Scientist: The target is the transcription termination/antitermination protein NusG from an unclassified Adlercreutzia.

Target sequence: MPRWYVIQVGAGRDDIVLERVRRRAAELAEAGEVAPQALARVFSPRYETQAKVKGEYRLVRRRLTPGYLVAASSRPQDLERVCRTAGEFARLLRNEEGFTPLSDDEAAWMAAFTKEGRRAVPMSTAVKEGDEVVVTEGPLLGCAFPVKRIDRHRSTAWLEVTICGRAKEVPVGLRVVARRDGDRRSDS

Starting binder: MSREAREEVLVRLILRASNGRKRVVYFRIPGYRDENGRLRYDWGNPRLKRVYERYFRRFEREAR

Predicted complex (target, then binder):
Amino acid sequence: MPRWYVIQVGAGRDDIVLERVRRRAAELAEAGEVAPQALARVFSPRYETQAKVKGEYRLVRRRLTPGYLVAASSRPQDLERVCRTAGEFARLLRNEEGFTPLSDDEAAWMAAFTKEGRRAVPMSTAVKEGDEVVVTEGPLLGCAFPVKRIDRHRSTAWLEVTICGRAKEVPVGLRVVARRDGDRRSDS
Amino acid sequence: MSREAREEVLVRLILRASNGRKRVVYFRIPGYRDENGRLRYDWGNPRLKRVYERYFRRFEREAR
Repeated sequence: MPRWYVIQVGAGRDDIVLERVRRRAAELAEAGEVAPQALARVFSPRYETQAKVKGEYRLVRRRLTPGYLVAASSRPQDLERVCRTAGEFARLLRNEEGFTPLSDDEAAWMAAFTKEGRRAVPMSTAVKEGDEVVVTEGPLLGCAFPVKRIDRHRSTAWLEVTICGRAKEVPVGLRVVARRDGDRRSDS
Repeated sequence: MSREAREEVLVRLILRASNGRKRVVYFRIPGYRDENGRLRYDWGNPRLKRVYERYFRRFEREAR
């Protein structure tokens, strides 16, 4: 069963390194030096959010984990070889015991909502009731990552993701609307 | 502004209705730093129970 791994890349080089890693994996598989298909699912995760542009909100996609790629693989040694020989800085993250995969819950969440890189994590929807935020729809109903903070102004929830034993905050989209039944004008 | 000098903890409550539907409620409660500098909160804070009961009762009614 494949597990999910994190590949550190240079800041701002996510797309360049992703293409290099994919190309290198294909080269090594064609040469018979790594298993084909075991390395096919490397991607740069993205999320959907709203951005205000000249007074209008538009749906946009942004990187979920800038500076990191995600890979599903059953052969982390082959994946490491691909990264090491890609000709760009790409490091498969490891600890002293070996390459460090995401937990099963974290990997399932990532796979379910990004379709292994084919789509972005969609926005969740929540209702604000006083100072309480009630999530009713979307990925935050089943999120394996803790939510550290919610920024309603920017339509963002910040998840805590641990990479190499260090906590990092990554954003996902969260649309917060006013409570409908109790929504009197004094309530807004 | 000075009334919010103490740190807050974002609490996540997961509500599951008898029909399997979910809701997740986020809200803040006051926290404190322990002797090791870790941010903690009082599990006995009455707001935890009030928020749970408010939304659980509503959510269960909607699920029936």

Colleague: All structures and binding changes here are computed, not measured.

Scientist: The first binder mutant has asparagine in place of Leu10, phenylalanine for Tyr26 and arginine for Tyr55. Leu10 lies against target Val147 through Ile150, Tyr26 against Val135, Val147 and Ile150, and Tyr55 against Glu129, Glu132 and Val134. Is the predicted effect on affinity positive, negative or null?

Colleague: Strongly negative, with no reliable pose. Asparagine and arginine probably sacrifice nonpolar packing.

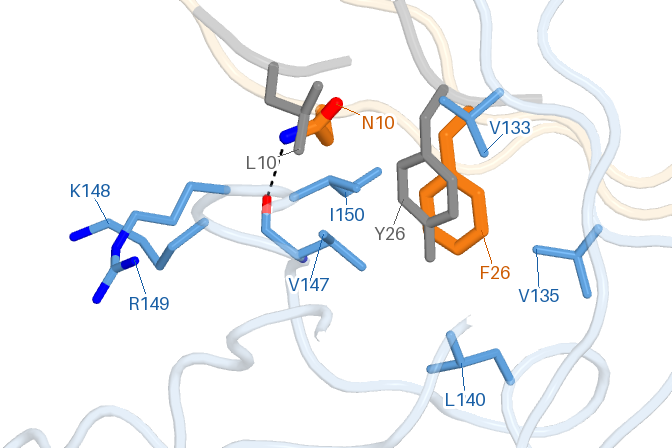
Binder mutations Tyr26Phe and Leu10Asn, old side chains gray and new orange, with target residues including Val135, Val147 and Ile150 in blue. Here and below, any dashes link polar atoms that lie close in one sampled model; the text counts only contacts that most of the models share.

Scientist: Next, phenylalanine replaces Lys22, which hydrogen-bonds to target Leu141; leucine replaces Arg47, salt-bridged to Asp131 and Glu132; and lysine replaces Tyr55. True or false: the predictions favor this over the parent.

Colleague: False; they heavily disfavor it, and its placement is uncertain. Leucine cannot pair with acids, which may contribute.

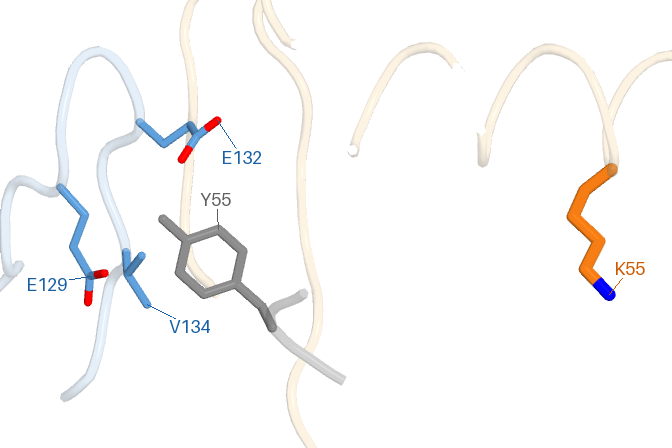
Tyr55Lys, laid onto the parent's pose, with target Glu129, Glu132 and Val134.

Scientist: Take lysine for Arg23, which touches target Thr136, alanine for Val24, which rests on Val135 and Leu141, and histidine for Arg47. Would the binder hold more firmly?

Colleague: No, less firmly, by prediction. Lys23 adds target Val134, and Ala24 keeps the backbone bond to Val135 but loses its packing there. His47 only grazes Glu132. Lost packing and salt bridges could both matter.

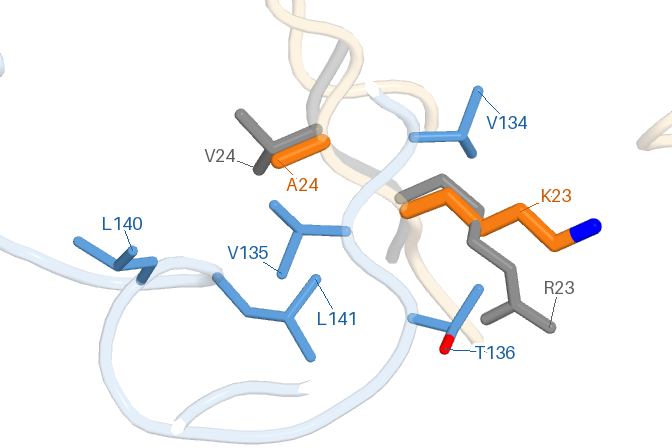
Val24Ala and Arg23Lys with target Val135, Thr136 and Leu141.

Scientist: How does the parent compare with a mutant carrying valine for Lys22 and leucine for Arg12, which hydrogen-bonds to the target backbone at Cys143 and Phe145?

Colleague: The mutant is predicted to fall far short. Leu12 finds no lasting contact, and Val22 hardly reaches target Leu141. Neither side chain can hydrogen-bond, perhaps loosening this end of the interface.

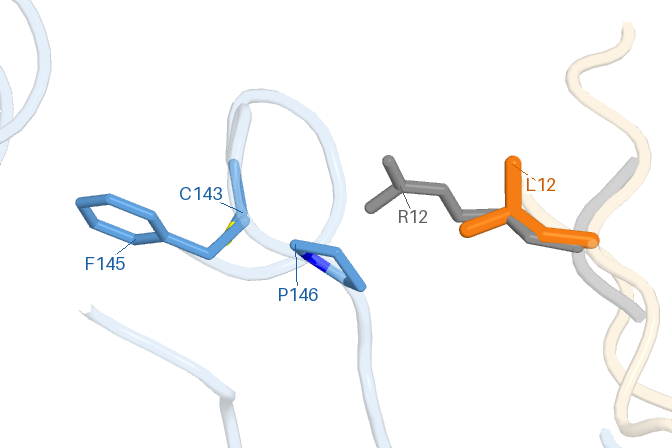
Arg12Leu with target Cys143, Phe145 and Pro146.

Scientist: Now leucine replaces Tyr26, whose backbone pairs with target Val133, and tyrosine replaces Arg58, which bridges to Glu129 but sits near positive Arg179. Gain, loss or no change?

Colleague: Essentially no predicted change, so the parent stays. Leu26 preserves the strand pairing and hydrophobic contacts and adds packing on target Val133, so a ring seems unnecessary. Tyr58 disengages, possibly shedding attraction and repulsion together.

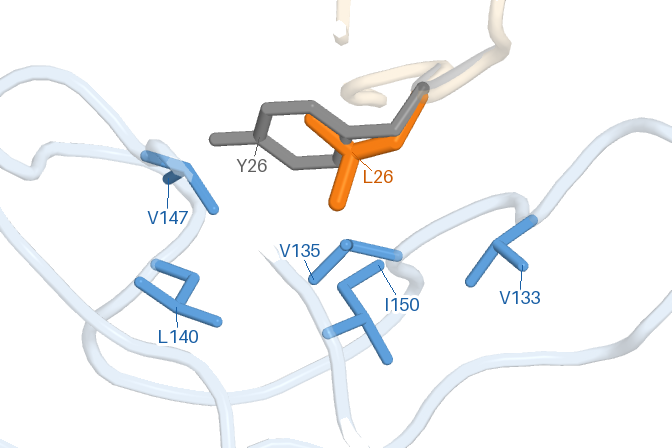
Tyr26Leu with target Val133, Val135, Val147 and Ile150.

Scientist: Try Leu26 with threonine for Val24 and isoleucine for Arg54, which bridges to target Glu132. Is the computed effect positive, negative or null?

Colleague: About null. Thr24, shaped like valine, still packs on target Val135 and hydrogen-bonds to the Leu140 and Gly142 backbone. Ile54 makes no stable contact, so that salt bridge may be dispensable.

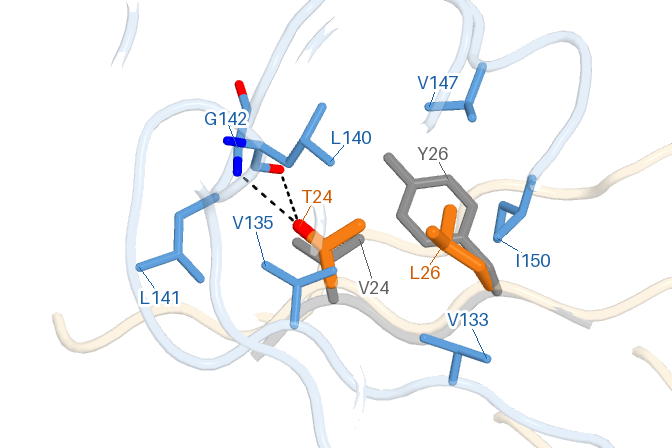
Tyr26Leu and Val24Thr with target Val135, Leu140, Gly142 and Val147.

Scientist: Glutamine replaces Leu10, and arginines replace Tyr26 and Tyr55, all of which pack against the target. True or false: predicted binding improves.

Colleague: False; it drops sharply, with no dependable pose. Polar and charged groups probably suit the target's Val147 and Ile150 patch poorly.

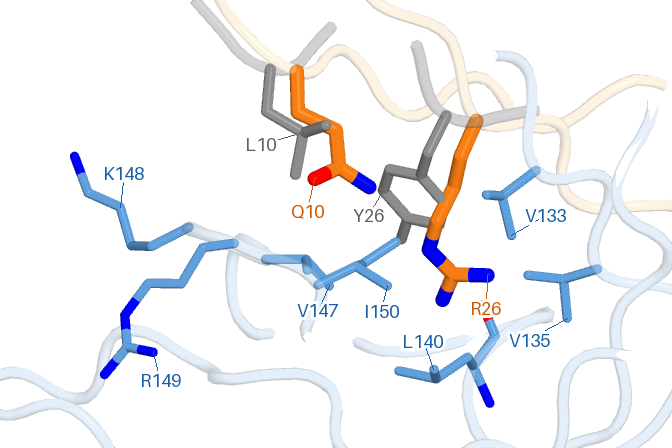
Tyr26Arg and Leu10Gln, laid onto the parent's pose, with target Val135, Val147 and Ile150.

Scientist: Would the binder grip better with tyrosine for Leu10, phenylalanine for Val24 and leucine for Phe27, which lies against target Glu132?

Colleague: No, the expected grip is much weaker, and the docking is unresolved. Rings at 10 and 24 might crowd the paired strands.

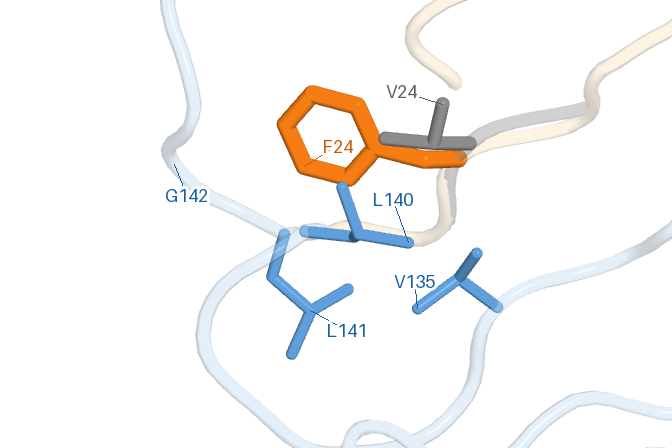
Val24Phe with target Val135, Leu140, Leu141 and Gly142.

Scientist: Consider glutamines for Arg12, the backbone bonder, and Arg58, the partner of target Glu129, plus tyrosine for Arg33, which has no persistent contact. How does that compare?

Colleague: It outperforms the parent in prediction and replaces it. Tyr33 packs on target Lys148, while neither glutamine holds a contact. New packing and less repulsion from target Arg179 may help. Evidently Arg12's bonds can be spared.

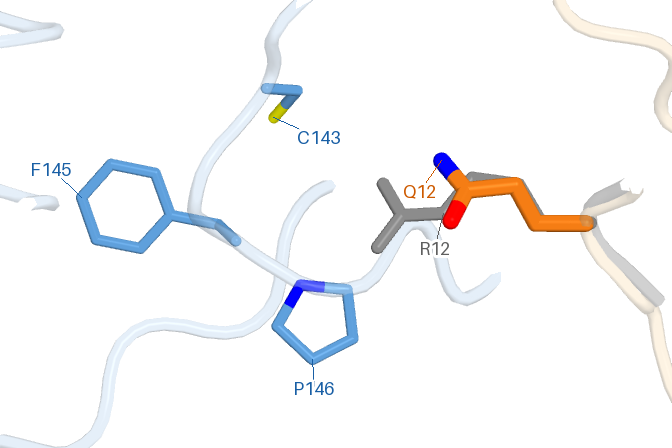
Arg12Gln with target Cys143, Phe145 and Pro146.

Scientist: Then methionine for Leu10, tyrosine for Phe27 and isoleucine for Val25, which touches target Val134. Gain, loss or no change?

Colleague: A large predicted loss, without a trustworthy pose. No contacts explain why such conservative mutations fare so poorly.

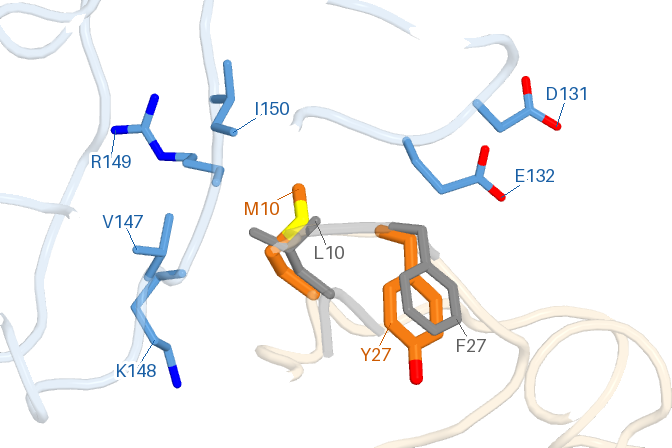
Leu10Met and Phe27Tyr with target Glu132, Val147 and Ile150.

Scientist: Leucine replaces Arg6, a loop residue that leaves the target alone, and histidine replaces Arg54, now bridging target Glu129 and Glu132. Positive, negative or null?

Colleague: Positive, as modelled, and this becomes the parent. Leu6 stays clear, and His54 trades the bridges for a hydrogen bond to target Glu129. The contacts don't account for the gain.

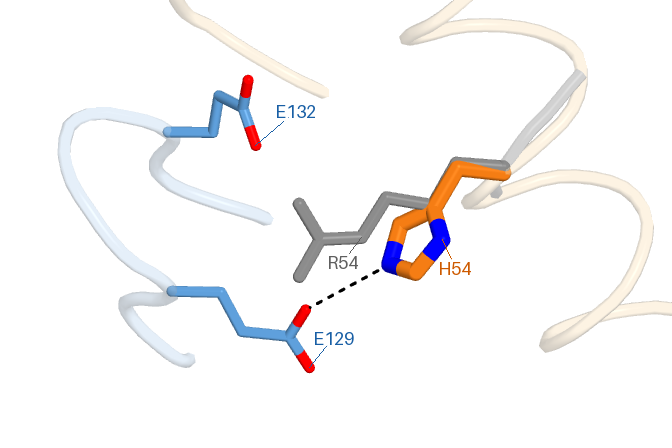
Arg54His with target Glu129 and Glu132.

Scientist: Put phenylalanine at Val24, beside target Leu141, tryptophan at Tyr26, in the hydrophobic patch, and tyrosine at Val51, which brushes Glu132. True or false: this favors binding.

Colleague: False; predicted binding is far poorer, and no pose is convincing. All the side chains grow, so crowding is plausible.

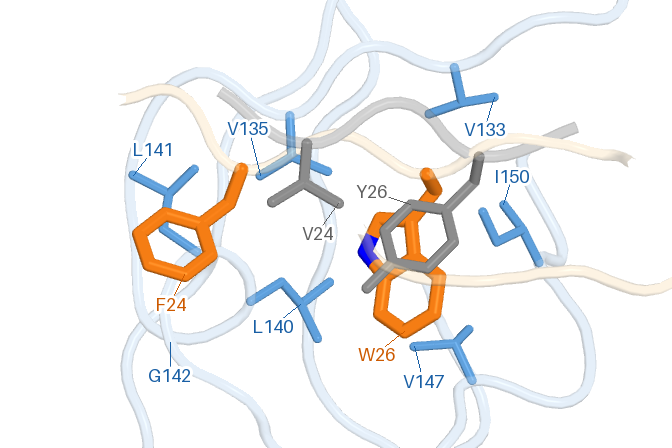
Tyr26Trp and Val24Phe, laid onto the parent's pose, with target Val135, Leu141 and Ile150.

Scientist: Suppose leucine replaces Tyr26 again, proline replaces Trp43, a loop residue without target contact, and arginine replaces His54, giving up its bond to target Glu129. A firmer hold?

Colleague: Yes, a firmer computed hold, and all three carry forward. Leu26 adds packing on target Val133, and Arg54 bridges to Glu132. Binder Gln12 now packs on Pro146 and hydrogen-bonds to the Phe145 and Val147 backbone. Pro43 makes no contact but might stiffen its loop. The credit can't be divided, and Leu26's earlier mutants were neutral.

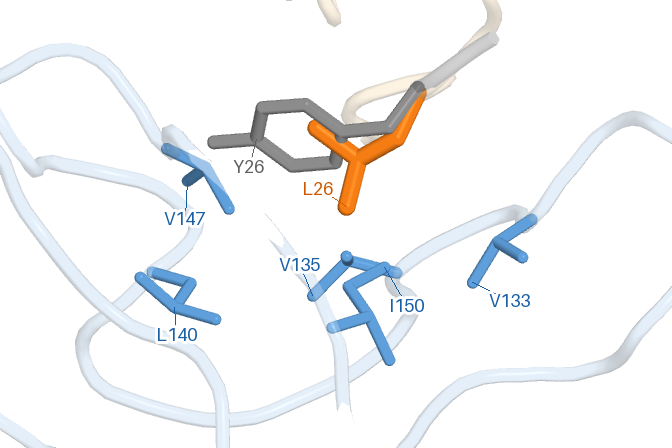
Tyr26Leu with target Val133, Val135, Val147 and Ile150.

Scientist: How about isoleucine for Val24 and phenylalanines for Tyr33 and Leu39? Val24 touches target Leu141, Tyr33 now meets Pro146, Lys148 and Glu160, and Leu39 meets Pro146.

Colleague: That falls well below the parent's predicted affinity. Ile24 gains target Val135, but binder Leu26 loses it. Both phenylalanines disengage, and Gln12 no longer packs on Pro146. Uncovering that proline is a likely cost.

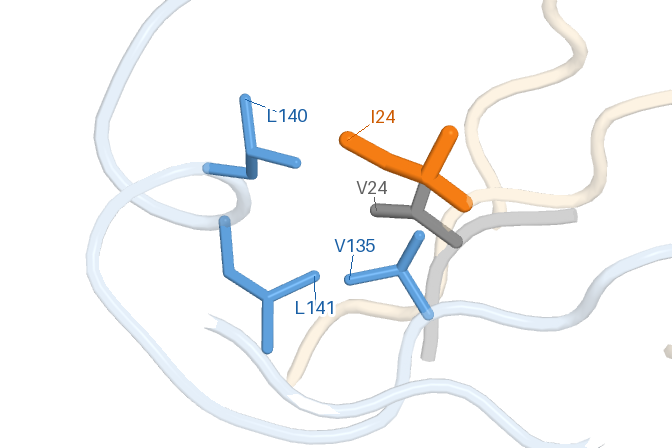
Val24Ile with target Val135, Leu140 and Leu141.

Scientist: Glutamate replaces Gln12, bonded to the target backbone; tryptophan replaces Phe27, on Glu132; and lysine replaces Arg47, bridging Asp131 and Glu132. Gain, loss or no change?

Colleague: A steep predicted loss, with no settled pose. Glutamate lacks glutamine's hydrogen-bond donor, though either other mutation could be responsible.

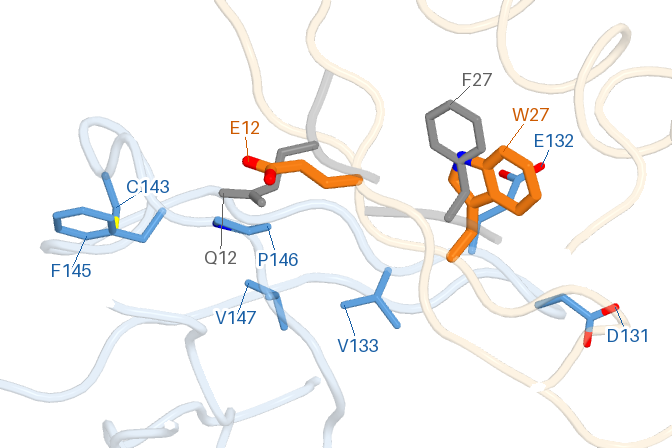
Gln12Glu and Phe27Trp with target Glu132, Phe145 and Val147.

Scientist: Which design is best overall?

Colleague: The one carrying Leu6, Gln12, Leu26, Tyr33, Pro43 and Gln58, with Arg54 restored. It has a confidently modelled interface and is predicted to bind far better than the start.

Its sequence: MSREALEEVLVQLILRASNGRKRVVLFRIPGYYDENGRLRYDPGNPRLKRVYERYFRQFEREAR

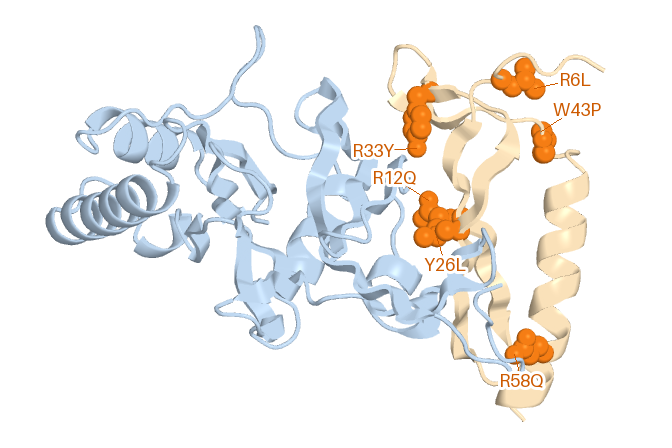
The whole final complex, target pale blue and binder pale orange, with side chains that differ from the start as orange spheres.

Scientist: So what does this target want?

Colleague: The predictions favor a binder strand pairing through positions 24 and 26 with target Val135 and Val133. Position 24 suits compact valine or threonine, and 26 takes leucine or tyrosine. Binder Leu10 shares the target's Val147 and Ile150 patch, while Gln12, Tyr33 and Leu39 surround Pro146, with Gln12 bonding to the neighboring backbone. Around the target's acidic Glu129, Asp131 and Glu132, they favor keeping Arg47 for charge pairing and Phe27 and Tyr55 for packing. Positions 54 and 58 are more forgiving.

They disfavor replacing Leu10, large rings at 24, arginine or tryptophan at 26, and positive charge at 55. Those mutations always come with others, so each warning is an inference.